# Substitutions in a nanobody against a bacterial plasmid stabilization protein

A histidine sits midway along a helix of this target, a bacterial plasmid stabilization system protein. Around it, leucines and isoleucines lie between charged residues and the N-terminal strand, forming the site for a nanobody binder.

Target sequence: MKINIRSSAIKDLKRIDKVNREKIHQKILLLKKFPNTSNIKKLTNFEPAYRLRAGCYRILFDVDGDVIEIGRILHRKNSY

Starting nanobody: EVQLVESGGGLVQAGGSLRLSCVASGITFNDVFMAWYRQPPGNERDWVATIHGGFQYLADSVKGRFTVSRDNAKNTLYLQMNSLEPEDTATYYCWDAYSDIWGQGTLVTVSS

Computed backbone of the complex, before any changes:
């Protein structure tokens, strides 16, 4: 899978501490094996359509063909 | 067309240093998502280091010994490896996340 991180998600990462950025990065690398990646939830009628857990953070992404599009990286309290 | 070419591998004694290079073509080297992986003999590829979004990430097994960097003018990703150990013996691969393209690899052998 190709992985693209949108500027909105890069901006989110800049506001996250180093320890959590490292955990998030490990989870992002697992998306290379999508859909064979654990801890993913498909959200009904929501964009981005997928959520991956990374500790207290959620990685919100879409899939377009062979491309993973990471749109947001939010603390679980803000990821509704 | 995206191409990645690794170089700088070789035979080195434990405690030694090597610098690997990955020259990229067909990529605009402004805001890269690139990584180093390594494949020990008879094992799967393991993640080593990433450069992305102004951040550098390192696997715990190499923290304090390896550094990852880039030179945008040369379209080159580097892996500086210090205090090498026999368990660092592997084929090292460069990977570009946006294209999902791998290089052909460069062999690093660390002897006792």
């Amino acid at each position: 899978m190709k992985i693209n991180i949108r500027s909105s998600a890069i901006k989110d990462l800049k506001r996250i501490d180093k320890v959590n950025r490292e955990k998030i990065h490990q989870k992002i690398l697992l998306l290379k094996k999508f859909p064979n990646t654990s801890n993913i939830k498909k959200l009904t009628n929501f964009e981005p359509a997928y959520r991956l857990r990374a500790g207290c953070y959620r990685i919100l992404f879409d899939v377009d063909g062979d491309v993973i599009e990471i749109g947001r990286i939010l603390h679980r309290k803000n990821s509704y | 067309e995206v191409q990645l070419v690794e170089s700088g591998g070789g035979l080195v004694q434990a405690g030694g240093s090597l610098r690997l290079s990955c020259v990229a073509s067909g990529i605009t080297f402004n805001d890269v998502f690139m990584a180093w992986y390594r494949q020990p003999p008879g094992n799967e590829r393991d993640w080593v280091a990433t450069i992305h979004g102004g951040f550098q990430y390192l696997a715990d097994s190499v923290k304090g010994r390896f550094t990852v960097s880039r030179d945008n003018a040369k379209n080159t990703l580097y892996l500086q490896m210090n205090s090498l150990e026999p368990e660092d013996t592997a084929t090292y691969y460069c990977w570009d996340a946006y294209s999902d393209i791998w290089g052909q690899g460069t062999l690093v052998t660390v002897s006792s």

Nothing was measured in the laboratory; structures and outcomes alike were computed. Residues are numbered sequentially along each chain, without an antibody numbering scheme. Every substitution was in the binder, and each step was compared with the parent, the best design up to that point.

## Step 1: F33->T + D100->E

Binder F33, in CDR1, lay against target I3, I5, H25, I28 and L29. Binder D100, in CDR3, touched target M1 and K2 and formed a salt bridge with K32. The pair was predicted to diminish affinity sharply. The variant could not be placed reliably on the target. Losing a large ring from a hydrophobic patch was a plausible but unconfirmed cause.

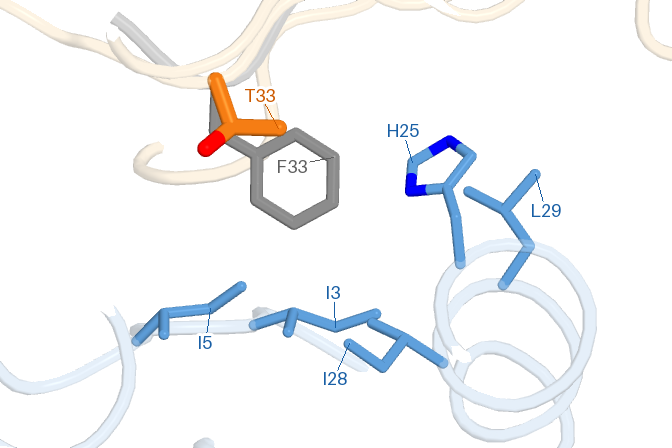
F33->T near target I3, I5, H25, I28 and L29, overlaid on the parent's pose, with the old side chain gray, the new one orange and target residues blue. Dashes in these pictures mark polar contacts in a single prediction; the text follows the consensus of the predictions, so the two can differ.

## Step 2: T28->D + Y98->K

Binder T28, in CDR1, had no lasting contact, while Y98, in CDR3, rested on target I3 and N4. Following these substitutions, the modelled complex showed improved binding and became the parent. D28 made no steady contact either, and K98 only grazed the target strand. Binder H52 gained target I10 and binder W95 gained L29, although F33 lost I28. These shifts did not clearly explain the gain.

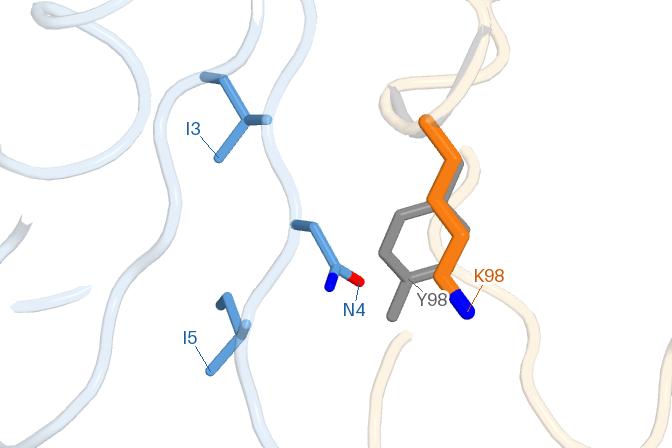
Y98->K beside target I3, N4 and I5.

## Step 3: F33->L + F55->Y

Binder F33 now covered target I3, I5, H25 and L29, and F55, in CDR2, met target L13, K14 and R21. The predicted effect on binding was unfavorable. L33 merely brushed I5, and Y55 kept only R21. Both positions had lost nonpolar contact, so either could have been responsible.

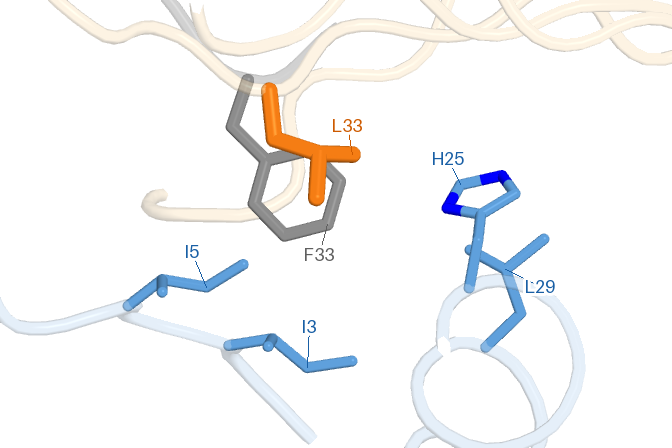
F33->L with target I3, I5, H25 and L29.

## Step 4: F33->L + Y57->F

The same CDR1 substitution was paired with one at binder Y57, which lay along target R21, E22 and H25 from CDR2. This variant showed poorer predicted binding. F57 retained all three neighbors, whereas L33 reached only I5. Leucine was probably too small to span the patch.

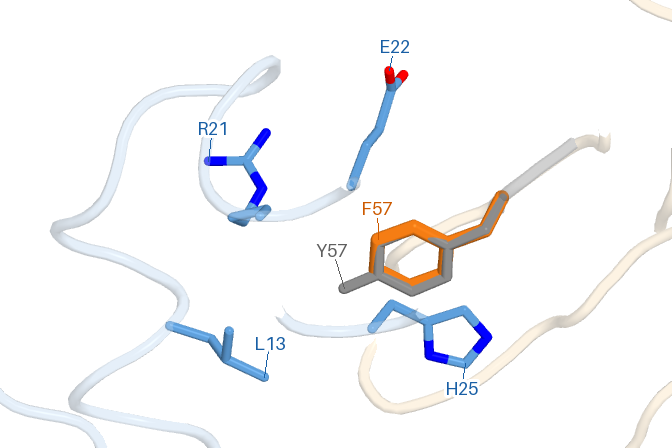
Y57->F with target L13, R21, E22 and H25.

## Step 5: W95->D + D100->L

In CDR3, binder W95 pressed against target L29 and K32, and D100 engaged target M1, K2 and K32. Against the parent, the variant ranked far lower for predicted binding. D95 formed salt bridges with K2 and K32, but L100 lost contact, and binder F33 lost target H25 and L29. The new charge pairs apparently could not replace the lost packing.

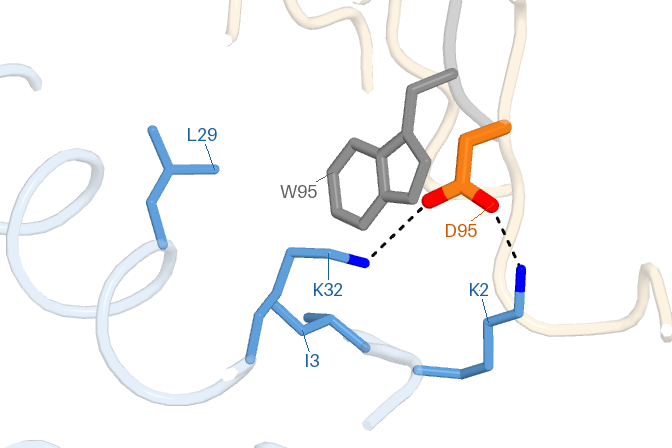
W95->D among target K2, I3, L29 and K32.

## Step 6: H52->L + Y57->F

Binder H52, in CDR2, touched target I5 and I10, and Y57 lay along target R21, E22 and H25. The pair was predicted to enhance affinity, and both substitutions entered the parent. L52 packed against I5 and L13, while F57 kept the tyrosine's contacts. Binder D31 gained target I10, F33 regained I28 but lost H25, and K98 formed a backbone hydrogen bond with I3. Leucine plausibly suited its nonpolar neighbors better than histidine, though neither substitution was tested alone.

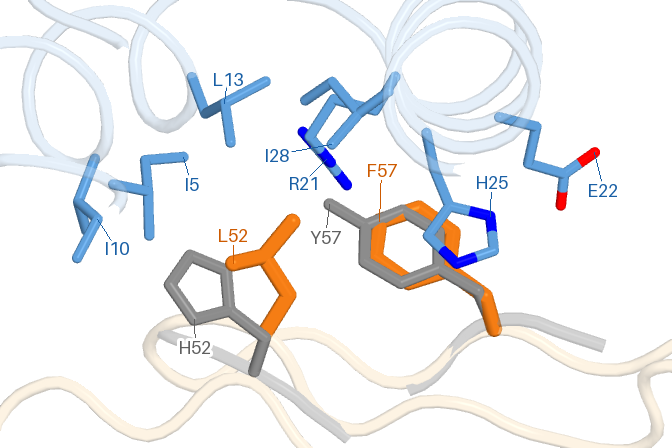
H52->L + Y57->F with target I5, I10, L13, R21, E22, H25 and I28.

## Step 7: V32->T + D100->N

Binder V32, in CDR1, had no steady partner, and D100 still paired with target K32. After these substitutions, computed binding was essentially unchanged, and the parent was kept. N100 stayed against target M1 and K2 without the salt bridge, suggesting that this charge pair contributed little.

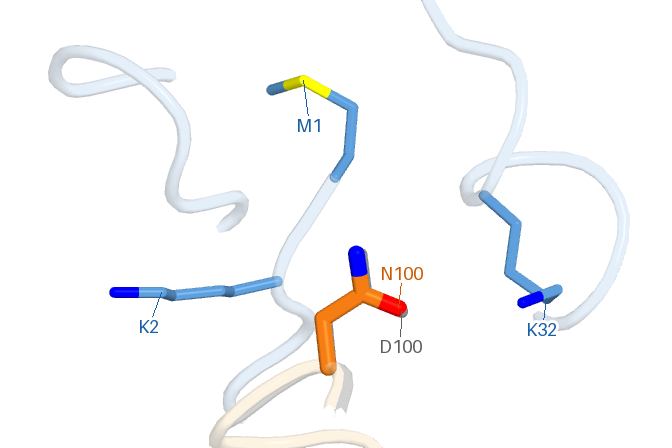
D100->N with target M1, K2 and K32.

## Step 8: F33->K + K98->Q

Binder F33 covered target I3, I5, I28 and L29, while K98 touched target N4 and bonded to the I3 backbone. The prediction for binding was unfavorable. Q98 preserved the backbone bond but lost N4, and K33 reached only I5. A charged side chain was probably a poor match for this hydrocarbon surface.

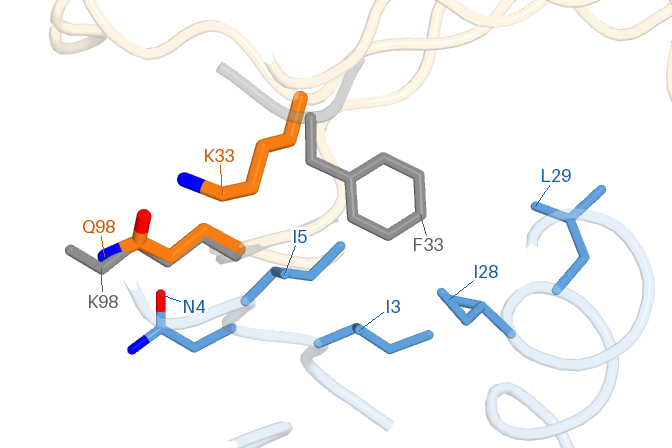
F33->K + K98->Q with target I3, N4, I5, I28 and L29.

## Step 9: F55->G + D100->N

Binder F55 leaned on target L13, K14 and R21, and D100 on target M1, K2 and K32. The variant showed poorer modelled binding. G55 had no lasting contact, while N100 behaved as in step 7. Because N100 had been tolerated there, the missing ring was the likelier cause.

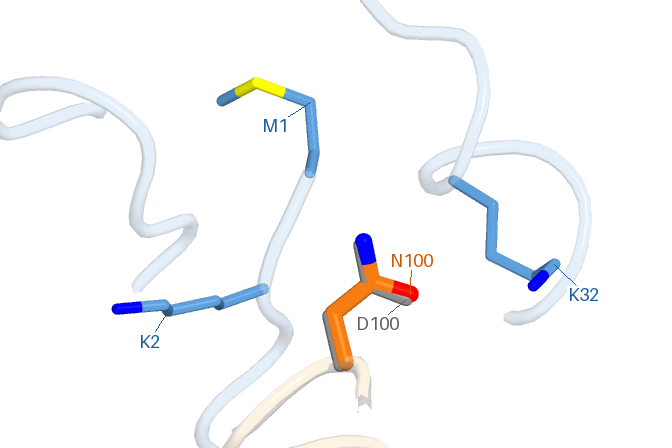
D100->N beside target M1, K2 and K32.

## Step 10: A97->M + D100->F

Binder A97, in CDR3, formed a backbone hydrogen bond with target I3, and D100 sat by target M1, K2 and K32. This variant ranked far below the parent in predicted binding. M97 kept the bond and reached target L29, but binder F33 lost L29, and F100 hardly touched the target. The methionine may have crowded F33, although bulk at position 100 could also have mattered.

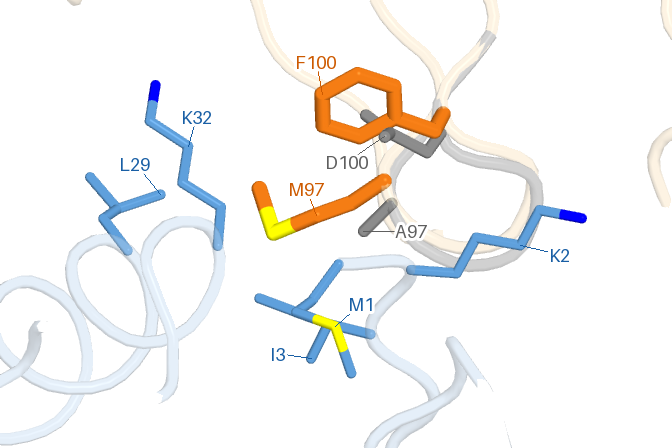
A97->M + D100->F with target M1, K2, I3, L29 and K32.

## Step 11: F57->K + S99->G

Binder F57 lay along target R21, E22 and H25, while S99, in CDR3, grazed target K2. The pair was expected to weaken affinity greatly. G99 still grazed K2. K57 lost R21 and formed a salt bridge with E22, while binder K63 lost its own bridge to E22. The variant had apparently given up a ring merely to exchange one charge pair for another.

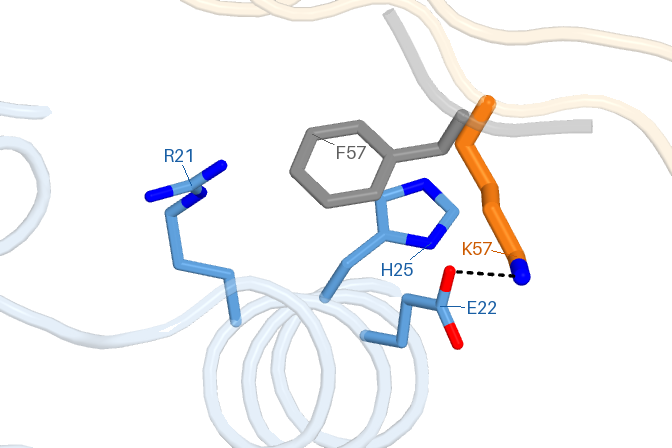
F57->K with target R21, E22 and H25.

## Step 12: D31->G + D100->G

Binder D31, in CDR1, touched target I10, and D100 met target M1, K2 and K32. With both replaced, the complex showed about the same predicted binding, and the parent stayed. G31 lost contact and G100 only brushed K2, while binder A97 gained packing with target I3. Neither aspartate seemed essential.

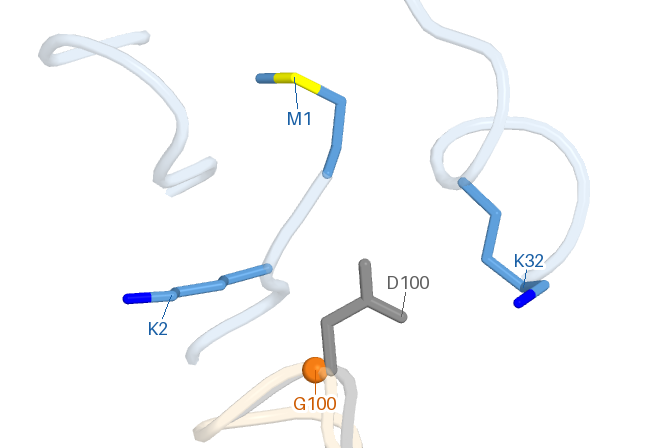
D100->G near target M1, K2 and K32.

## Step 13: F55->L + F57->N

These binder rings shared target R21, with F55 also touching L13 and K14, and F57 touching E22 and H25. The computed effect on binding was strongly unfavorable. L55 kept all its neighbors, whereas N57 retained only H25. This pointed to position 57, where a short polar side chain probably covered too little helix.

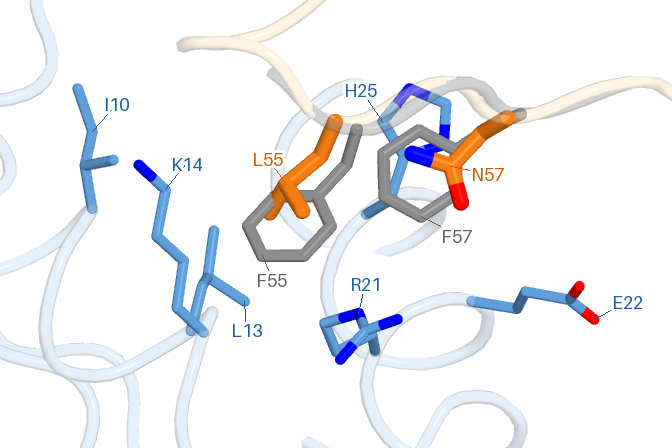
F55->L + F57->N with target I10, L13, K14, R21, E22 and H25.

## Step 14: F55->E + A97->Y

Binder F55 packed against target L13, K14 and R21, and A97 bonded to the target I3 backbone. The variant showed much poorer predicted binding. E55 traded its packing for a salt bridge with R21. Y97 reached I3 and L29, and binder F33 lost L29, as in step 10. Lost packing at 55 and crowding at 97 were both plausible causes.

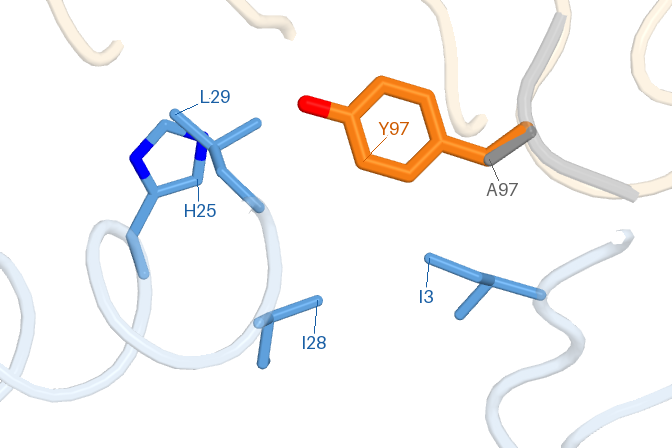
A97->Y with target I3, H25, I28 and L29.

## Step 15: T50->I + S99->N

Binder T50, in CDR2, both touched and hydrogen-bonded to target H25, while S99 grazed target K2. The variant ranked below the parent for modelled binding. N99 behaved like the serine, but I50, lacking a hydroxyl, left H25 for target L29. Binder framework residues W47 and K63 also lost target Q26 and E22, respectively. The threonine may have helped position the binder on the helix.

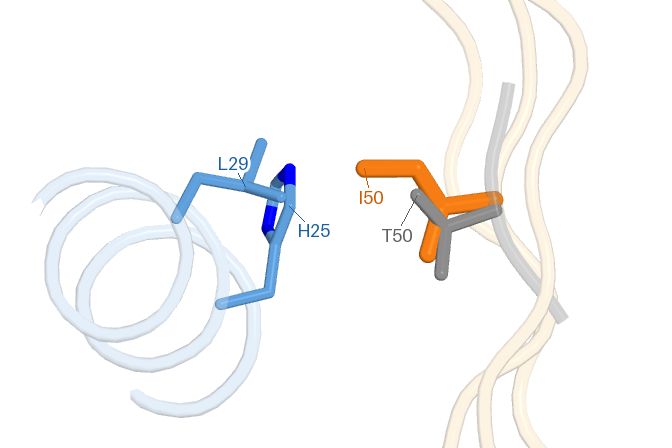
T50->I with target H25 and L29.

## Step 16: F55->L + S99->N

Binder F55 met target L13, K14 and R21, and S99 was only just in reach of target K2. The pair was predicted to leave affinity about intact, so the parent was retained. Both new residues kept the old contacts, and the binder G53 backbone gained a hydrogen bond to K14. Their tolerance here implicated F57->N in step 13 and T50->I in step 15.

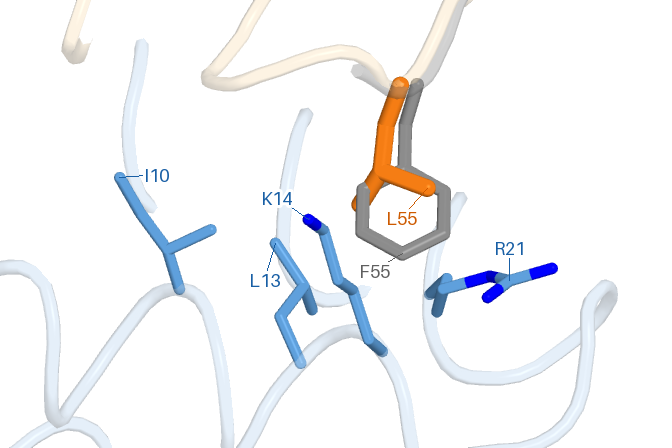
F55->L with target I10, L13, K14 and R21.

## Step 17: F55->Y + W95->F

Binder F55 rested on target L13, K14 and R21, and W95 on target K32. Following these substitutions, the modelled complex showed impaired binding. Y55 kept L13 and R21 and hydrogen-bonded to the K14 backbone, and F95 kept K32. However, binder L52 lost target L13 and binder K98 lost its backbone bond with I3. The fit may have loosened, but the two substitutions' effects could not be separated.

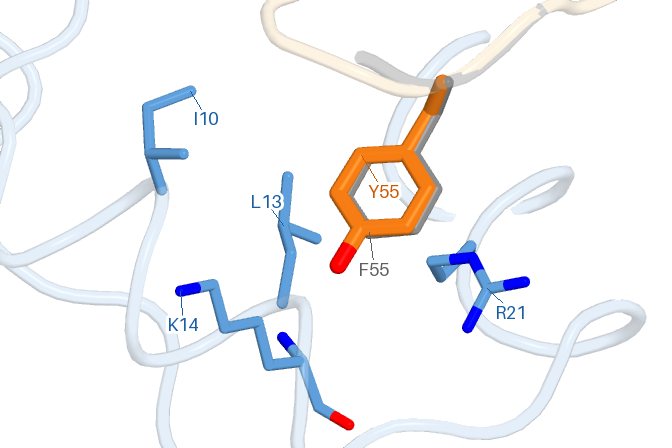
F55->Y with target I10, L13, K14 and R21.

## The final design

The best design came from step 6 and carried T28->D + H52->L + Y57->F + Y98->K. Its predicted binding was far better than the starting nanobody's, and its interface was modelled with confidence.

Final nanobody: EVQLVESGGGLVQAGGSLRLSCVASGIDFNDVFMAWYRQPPGNERDWVATILGGFQFLADSVKGRFTVSRDNAKNTLYLQMNSLEPEDTATYYCWDAKSDIWGQGTLVTVSS

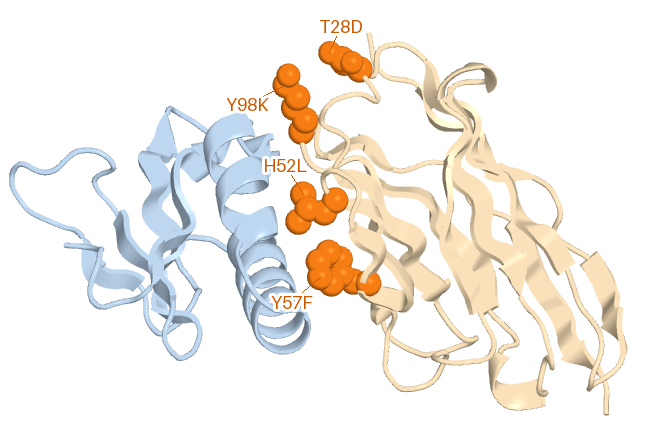
The final complex, with the target pale blue, the binder pale orange and side chains differing from the start as orange spheres.

## What this target wants from a binder

The predictions favored broad nonpolar coverage: binder F33 over target I3, I5, I28 and L29, and binder F57 along target R21, E22 and H25. They also favored leucine at binder 52, introduced together with F57, and phenylalanine or leucine at binder 55, against target L13, K14 and R21.

The preferred polar contacts were the hydrogen bond from binder T50 to target H25 and the backbone bonds from binder A97 and K98 to target I3. Keeping binder 97 small and W95 against target K32 was also favored, although changes there were never isolated. Binder 31, 32, 99 and 100 tolerated the small replacements in steps 7, 12 and 16.

The predictions argued against smaller or charged residues at binder 33, short polar or charged ones at 57, and glycine at 55. Every variant that exchanged an interface ring for a new salt bridge was predicted to bind far worse.